# Mutating a nanobody against 3,4-dihydroxy-2-butanone-4-phosphate synthase

The target is 3,4-dihydroxy-2-butanone-4-phosphate synthase from Mycobacteriaceae.

Target sequence: MRDDMVVAEISCGRAAVILDGERGALLFFAAEAASAQLLNFAIRYSSGLIHAAMRSDRLDRLRIHDQPVLPSEDRALGFTVSVDAVGTGTGISGQARAQTLRALGSAQTTPEDLVRPGHVLPVRCPHVPRNAQDLVWDRMVRIVERAGCTPVAAACRLVHDSGDVLDDAAAEDFAATFGLALVSAPQRVRVLAAGA

Starting nanobody, numbered sequentially along its chain: QVQLVESGGGMVQPGGSLRLSCAASGFTLEDNRVSWVRRAPGKGPEWVSTISAYEGRTNYADSVKGRFTISRDNAKNTLYLQMNSLKPEDTALYYCAAADQKNLKSHWGQGTQVTVSS

In silico complex, binder last:
Amino acid sequence: MRDDMVVAEISCGRAAVILDGERGALLFFAAEAASAQLLNFAIRYSSGLIHAAMRSDRLDRLRIHDQPVLPSEDRALGFTVSVDAVGTGTGISGQARAQTLRALGSAQTTPEDLVRPGHVLPVRCPHVPRNAQDLVWDRMVRIVERAGCTPVAAACRLVHDSGDVLDDAAAEDFAATFGLALVSAPQRVRVLAAGA
Amino acid sequence: QVQLVESGGGMVQPGGSLRLSCAASGFTLEDNRVSWVRRAPGKGPEWVSTISAYEGRTNYADSVKGRFTISRDNAKNTLYLQMNSLKPEDTALYYCAAADQKNLKSHWGQGTQVTVSS
Repeated sequence: MRDDMVVAEISCGRAAVILDGERGALLFFAAEAASAQLLNFAIRYSSGLIHAAMRSDRLDRLRIHDQPVLPSEDRALGFTVSVDAVGTGTGISGQARAQTLRALGSAQTTPEDLVRPGHVLPVRCPHVPRNAQDLVWDRMVRIVERAGCTPVAAACRLVHDSGDVLDDAAAEDFAATFGLALVSAPQRVRVLAAGA
Repeated sequence: QVQLVESGGGMVQPGGSLRLSCAASGFTLEDNRVSWVRRAPGKGPEWVSTISAYEGRTNYADSVKGRFTISRDNAKNTLYLQMNSLKPEDTALYYCAAADQKNLKSHWGQGTQVTVSS
């Protein structure tokens, strides 16, 4: 399946696969369309670490702050504090994490609708991607936005039964097995968009 | 077995109106997000509009906002797209599409042709 099909599939609440080379492919879907069934599927075939990729202005409005790091650390990871939606019990079940994702994907959500820490781990997508890692998260958010959804992408790294992440070939096989749309590896959009 | 059948397409002059229908059988439209998607000649699919499950929240592509209205009749299990102020660039094959979360599958209709020209 091609990129054009991914937007249509995401608009209906279907998941898609995005290639990310050696970092491992991700499964993603619109956070506002999250369901227990999508979360059960995602948890079964991934690391189990469920992310919500979203832009800085939305994170700031929700008062979801970056995790503290030591000065010597590379800031390549855009991980924030994790969150749960209020009223989700332990917060860990597929139903609970789906509810948290839907809350993150709702324009009506306020900072008081969330607790910190939790069991969904947002990823900050800056306005201008800073590095290659930012590109894959930004691409998923843009696809979700083009699909007419709040620009919050639920995502997780796909994992083999062996425990390793899926390279591009394995991710293609996964997408074919489950009939999921596939997104090619991100390019440096800034360079291409300059349109010389 | 799931079927989505679009109808209501045709030829219309610029500025005209059409109403598309998508009749569903084998699953319930109210329980699912359902979209209209179009494919213009020589182009890939373009998302047009979506209506959410149950509460029926609607969203539209910028190119059609203010001109098109998506709606759902739950009693008839039918999706509609009211298209007003049609432009030549709206010429396309229009599909309805839904993801069946129970079976983790996508369903598409055959499409209905809309042609806007003088």

Every structure and binding outcome described here comes from computational prediction, and none has been measured.

## 1. Arg33Phe, Arg57Asn, Gln101Asn and Lys105Asp

The starting nanobody is the first reference. Its Arg33, in CDR1, forms a salt bridge with target Glu32, hydrogen-bonds to the Ser11 backbone and touches Cys12. Binder Gln101 bonds to the target's Gly13 backbone, Lys105 grazes target Arg14, and Arg57 has no consistent partner. Is binding tighter or looser after these four mutations?

Prediction: Much looser. No reliable binding pose emerges. Losing the polar contacts of Arg33 and Gln101 may contribute, but no single mutation can be blamed.

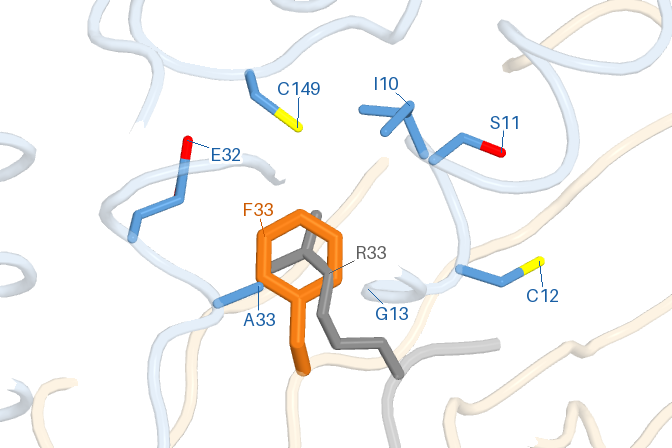
Arg33Phe near target Ser11, Cys12 and Glu32, with the old side chain gray, the new one orange and target residues blue. Throughout, dashed lines are the polar contacts of just the one model drawn; the text counts only contacts that most of the models share.

## 2. Ala99Met

Binder Ala99, in CDR3, rests against target Cys12 and Arg14. What word describes the effect of Ala99Met on binding?

Prediction: Decline, and a steep one. Methionine keeps both contacts and adds target Gly13, while the backbone of binder Lys102 gains a hydrogen bond to target Gln37. However, the nanobody shifts position, which suggests that the longer side chain does not fit these surroundings.

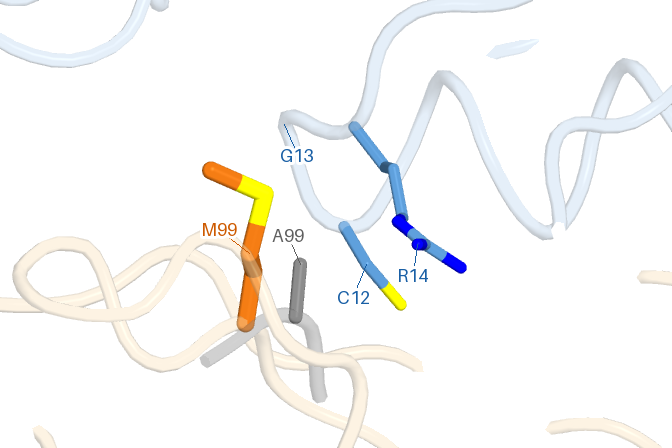
Ala99Met beside target Cys12, Gly13 and Arg14.

## 3. Arg57Ser

Binder Arg57, in CDR2, makes no lasting contact with the target. What is the verdict on Arg57Ser?

Prediction: Neutral; binding is about level. Serine finds no partner either, so the long, charged side chain seems dispensable in this design. The reference keeps arginine.

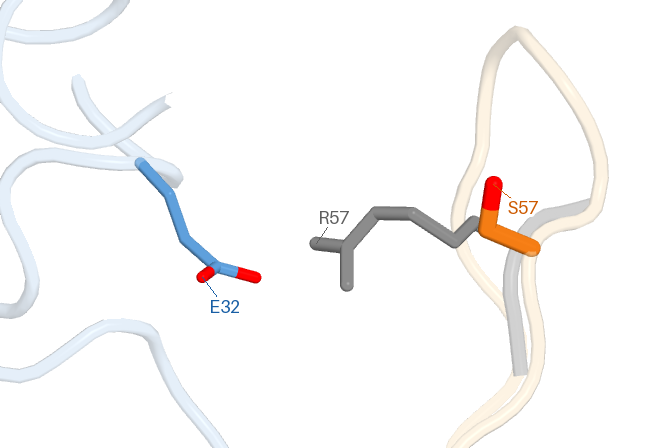
Arg57Ser with target Glu32.

## 4. Ser35Leu, Asn59Thr, Gln101Gly and Lys105Glu

Binder Ser35, in CDR1, hydrogen-bonds to target Ser11. Binder Asn59 and Gln101 bond to the target backbone at Gly148 and Gly13 respectively, and Lys105 brushes target Arg14. Does this mutant bind more tightly or more loosely?

Prediction: Far more loosely. The model cannot place it with confidence. Three hydrogen-bonding side chains change together, which plausibly costs the interface several anchors.

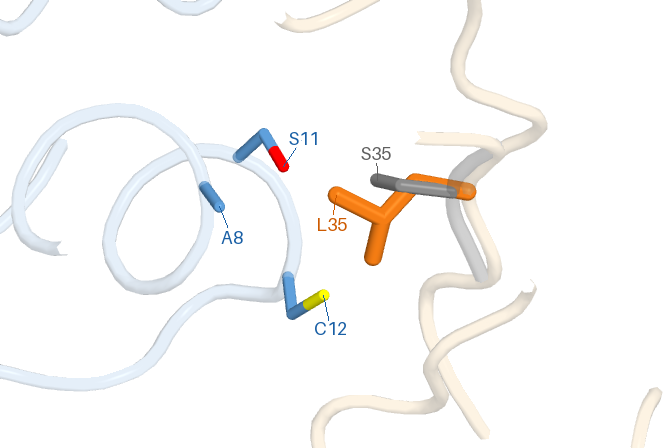
Ser35Leu, laid onto the reference pose, near target Ala8, Ser11 and Cys12.

## 5. Ala99Arg

The methyl group of binder Ala99 lies against target Cys12 and Arg14. How would you sum up the effect of an arginine here?

Prediction: A sharp decline. No dependable pose is found. Arginine probably crowds the site, and it would bring a positive charge close to that of target Arg14.

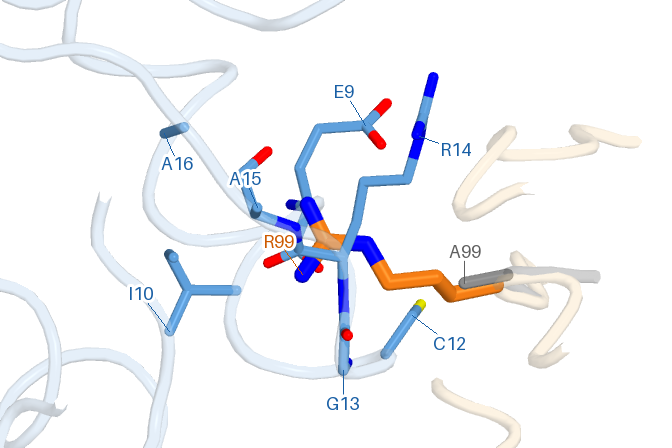
Ala99Arg, laid onto the reference pose, near target Cys12, Gly13 and Arg14.

## 6. Asn59Phe, Ala98Ile, Leu104Val and Ser106Arg

Binder Asn59, in CDR2, bonds to the target's Gly148 backbone. In CDR3, Ala98 grazes target Cys12, Leu104 touches target Phe41 and bonds through its backbone to Arg14, and Ser106 hydrogen-bonds to target Glu9 and Arg14. What verdict do these mutations earn?

Prediction: Strongly unfavourable; binding falls and the pose is uncertain. Lost hydrogen bonds, extra bulk and repulsion from target Arg14 are all possible causes that this mutant cannot separate.

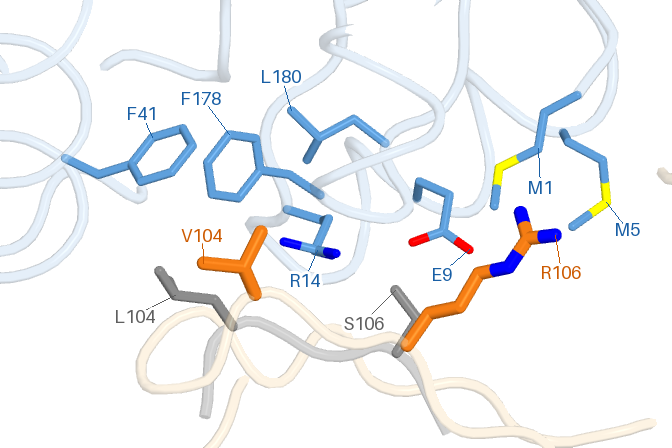
Leu104Val and Ser106Arg, laid onto the reference pose, near target Glu9, Arg14 and Phe41.

## 7. Gln101Leu

Binder Gln101, in CDR3, hydrogen-bonds to the backbone of Gly13 in a target loop. Tighter or looser after Gln101Leu?

Prediction: Much looser, with no convincing pose. Leucine's side chain cannot form hydrogen bonds, so the glutamine amide appears important beside this loop.

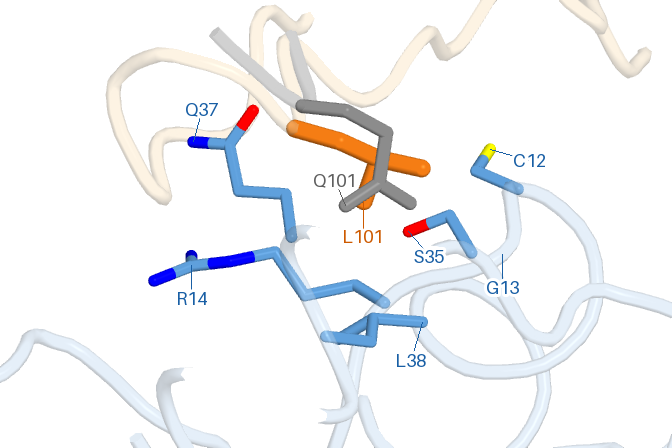
Gln101Leu near the target's Gly13, Ser35, Gln37 and Leu38.

## 8. Arg33Met, Ser52Lys, Ala99Met and Lys102Asp

Binder Arg33 contacts target Ser11, Cys12 and Glu32, and Ala99 meets target Cys12 and Arg14. Neither Ser52 in CDR2 nor Lys102 in CDR3 has a regular partner. What do these mutations bring to binding?

Prediction: Improvement. This mutant becomes the reference. Met33 lies against target Ser11, Cys12, Gly13 and Ala33. Lys52 takes over the salt bridge to target Glu32 and bonds to the Gly148 backbone. Met99 touches target Gly13, Arg14 and Leu38, while Asp102 makes no stable contact.

Ala99Met is harmful alone, so its context evidently matters. Perhaps replacing Arg33 makes room for it while Lys52 preserves the charge pairing, but the gain can only be credited to the group.

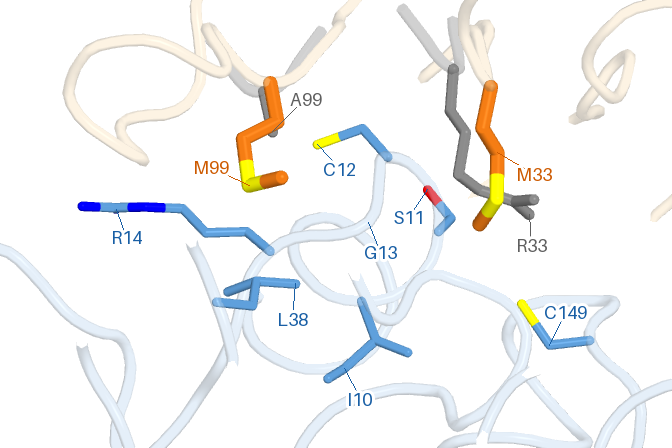
Arg33Met and Ala99Met near target Ser11, Cys12, Gly13, Arg14 and Leu38.

## 9. Ala53Pro

Binder Ala53 follows Lys52 in CDR2 and has no persistent target contact. How would you judge Ala53Pro?

Prediction: Favourable; binding goes up, and Pro53 joins the reference. Proline does not engage the target either, so contacts do not explain the gain. Its ring may stiffen the loop that carries Lys52.

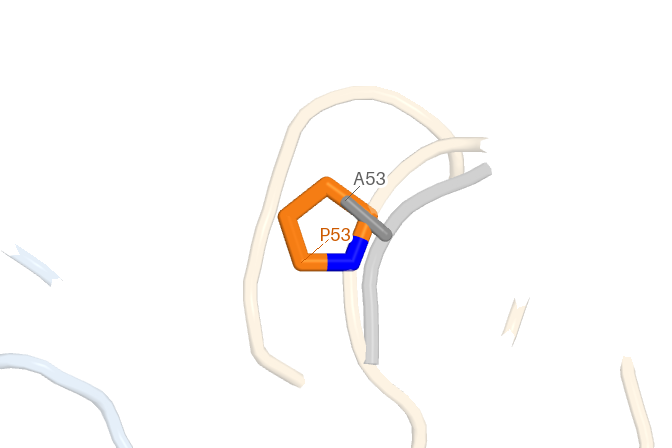
Ala53Pro, with no target residue close enough to be drawn.

## 10. Ser35Ile

Binder Ser35 hydrogen-bonds to both the side chain and the backbone of Ser11, in a target helix. Does Ser35Ile tighten or loosen binding?

Prediction: It loosens binding greatly, leaving no trustworthy pose. Isoleucine removes the hydroxyl and adds branched bulk where space is probably scarce.

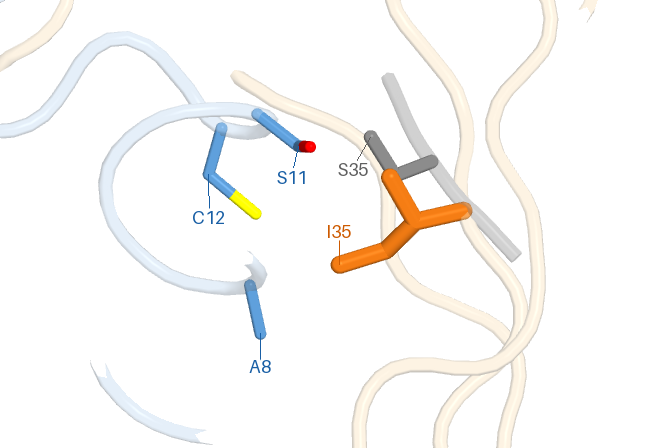
Ser35Ile beside target Ala8, Ser11 and Cys12.

## 11. Met99Phe

Binder Met99 sits against target Gly13, Arg14 and Leu38. Which word captures the effect of Met99Phe?

Prediction: Decline. Phenylalanine keeps target Gly13 and Arg14 but trades Leu38 for Cys12. Binder Met33 also loses target Gly13, and Asn59 loses its hydrogen bond to target Gly148. The rigid ring seems to disturb neighbours that flexible methionine accommodates.

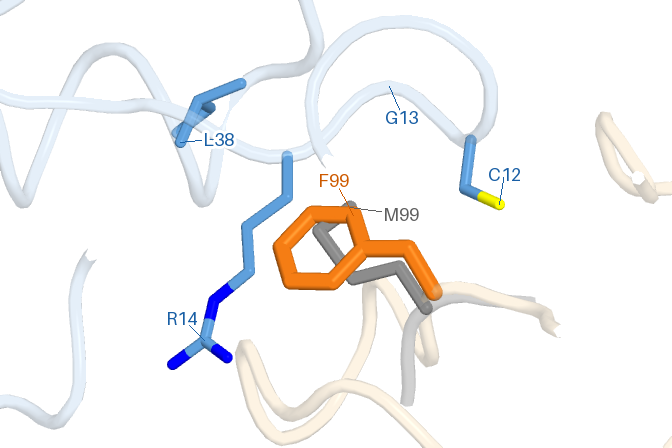
Met99Phe near target Cys12, Gly13, Arg14 and Leu38.

## 12. Ala97Val

Binder Ala97, at the base of CDR3, only just reaches target Cys12. What verdict would you give Ala97Val?

Prediction: Unfavourable; binding goes down. Valine makes fuller contact with Cys12, but binder Met33 parts from target Gly13. The added bulk may nudge nearby packing out of place.

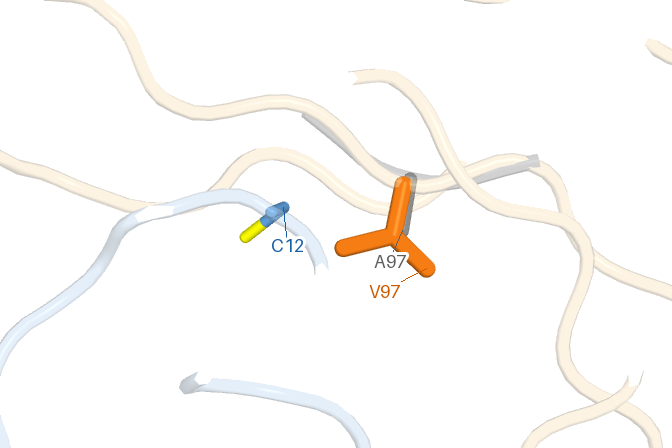
Ala97Val beside target Cys12.

## 13. Ser106Gly

Binder Ser106, in CDR3, hydrogen-bonds to target Glu9. Tighter or looser with glycine here?

Prediction: Neither, really. Glycine gives up that bond and merely skims target Arg14, and binder Lys52 loses its packing against target Glu32. The serine's hydrogen bond apparently adds little. The reference is unchanged.

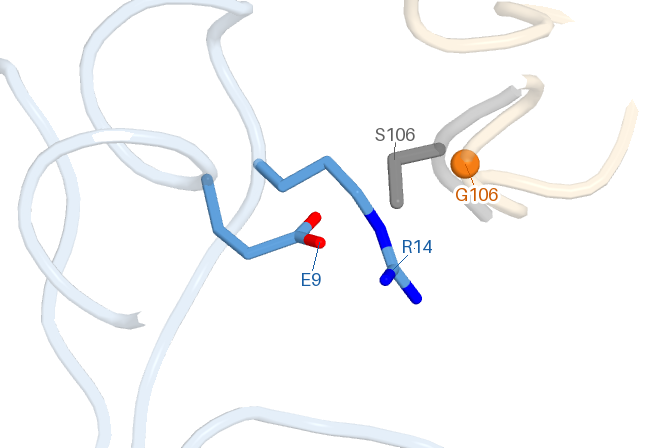
Ser106Gly near target Glu9 and Arg14.

## 14. Met33Ile, Arg57Gln, Asp102His and Lys105Tyr

Binder Met33 touches target Ser11, Cys12, Gly13 and Ala33, and in this reference Arg57 forms a salt bridge with target Glu32. Binder Asp102 and Lys105 lightly brush target Gln37 and Arg14 respectively. In brief, what is the consequence of mutating all four?

Prediction: A severe decline, without a credible pose. Branching at position 33 or loss of the salt bridge could be responsible, though neither is tested alone in this reference.

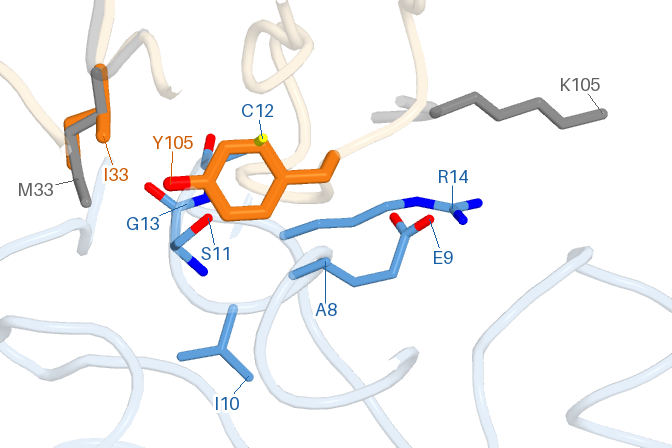
Met33Ile and Lys105Tyr, laid onto the reference pose, near target Ser11, Cys12, Gly13 and Arg14.

## 15. Ser106Met

Binder Ser106 still offers its hydroxyl to target Glu9. What is the verdict on Ser106Met?

Prediction: Favourable; binding rises, and Met106 enters the reference. Methionine stretches along target Glu9, Cys12 and Arg14. This broader packing seems to outweigh the losses elsewhere: binder Ser35's bond to the target's Ser11 backbone, and the packing of binder Lys52 and Trp108 against target Glu32 and Ala8 respectively.

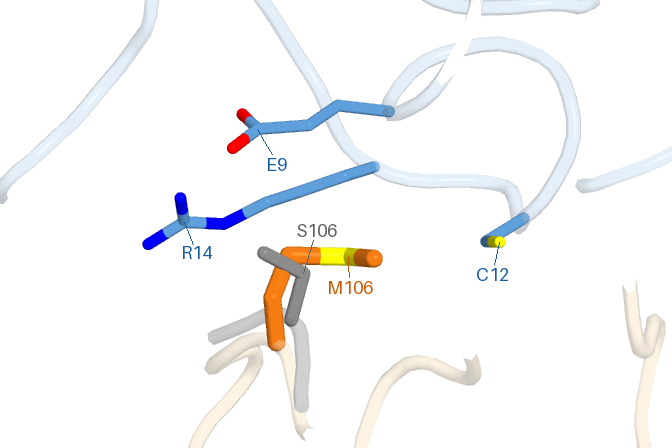
Ser106Met near target Glu9, Cys12 and Arg14.

## 16. Ser35Thr

Binder Ser35 retains a hydrogen bond to target Ser11. Is binding tighter or looser after Ser35Thr?

Prediction: Looser. Threonine keeps the bond and also touches target Cys12, but binder Asp102 loses its backbone hydrogen bond to target Gln37. Even an extra methyl group may alter how the nanobody sits, so the site appears to suit small size as well as a hydroxyl.

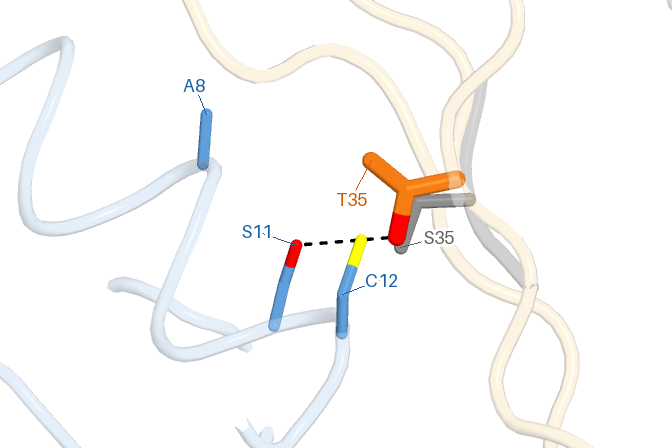
Ser35Thr beside target Ala8, Ser11 and Cys12.

## The final design

The best design overall is mutant 15, which carries Arg33Met, Ser52Lys, Ala53Pro, Ala99Met, Lys102Asp and Ser106Met. It is predicted to bind far better than the starting nanobody, and its interface is modelled with confidence.

Final sequence: QVQLVESGGGMVQPGGSLRLSCAASGFTLEDNMVSWVRRAPGKGPEWVSTIKPYEGRTNYADSVKGRFTISRDNAKNTLYLQMNSLKPEDTALYYCAAMDQDNLKMHWGQGTQVTVSS

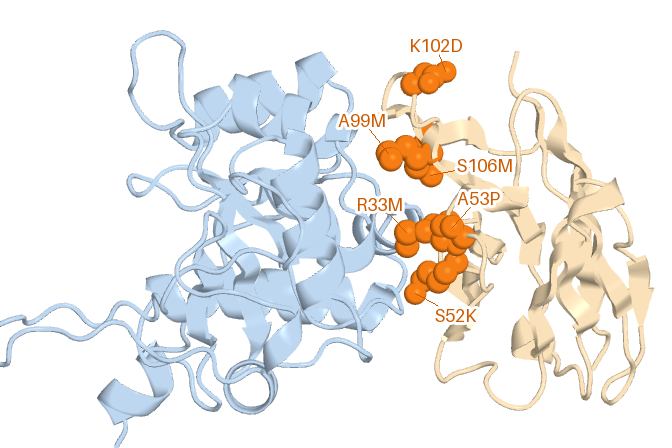
The whole final complex, with the target pale blue, the binder pale orange and side chains that differ from the start as orange spheres.

## What does this target want from a binder?

The predictions favour flexible, nonpolar side chains around the target's Glu9 to Arg14, where a helix gives way to a loop. Binder Met33, Met99 and Met106 supply them, although only Met106 helps as a lone mutation. The other two arrive with Asp102 and with Lys52, whose charge pairs with target Glu32. Proline is favoured next door at binder position 53.

The predictions also favour keeping a small serine at binder position 35, facing target Ser11, and a polar glutamine at 101, which in the final model bonds to the target's own Ser35. Binder Asn59 holds target Gly148, and Leu104 covers target Gln37, Leu38 and Phe41. The framework's Val37, Pro45, Trp47 and Trp108, never mutated here, pack around target Met5, Ala8 and Ala147.

The changes to avoid, according to these models, are extra bulk at binder positions 35 and 97, leucine at 101, and arginine, phenylalanine or an unaccompanied methionine at 99. A new contact does not by itself mean better predicted binding, so each mutation is best judged together with its effect on its neighbours.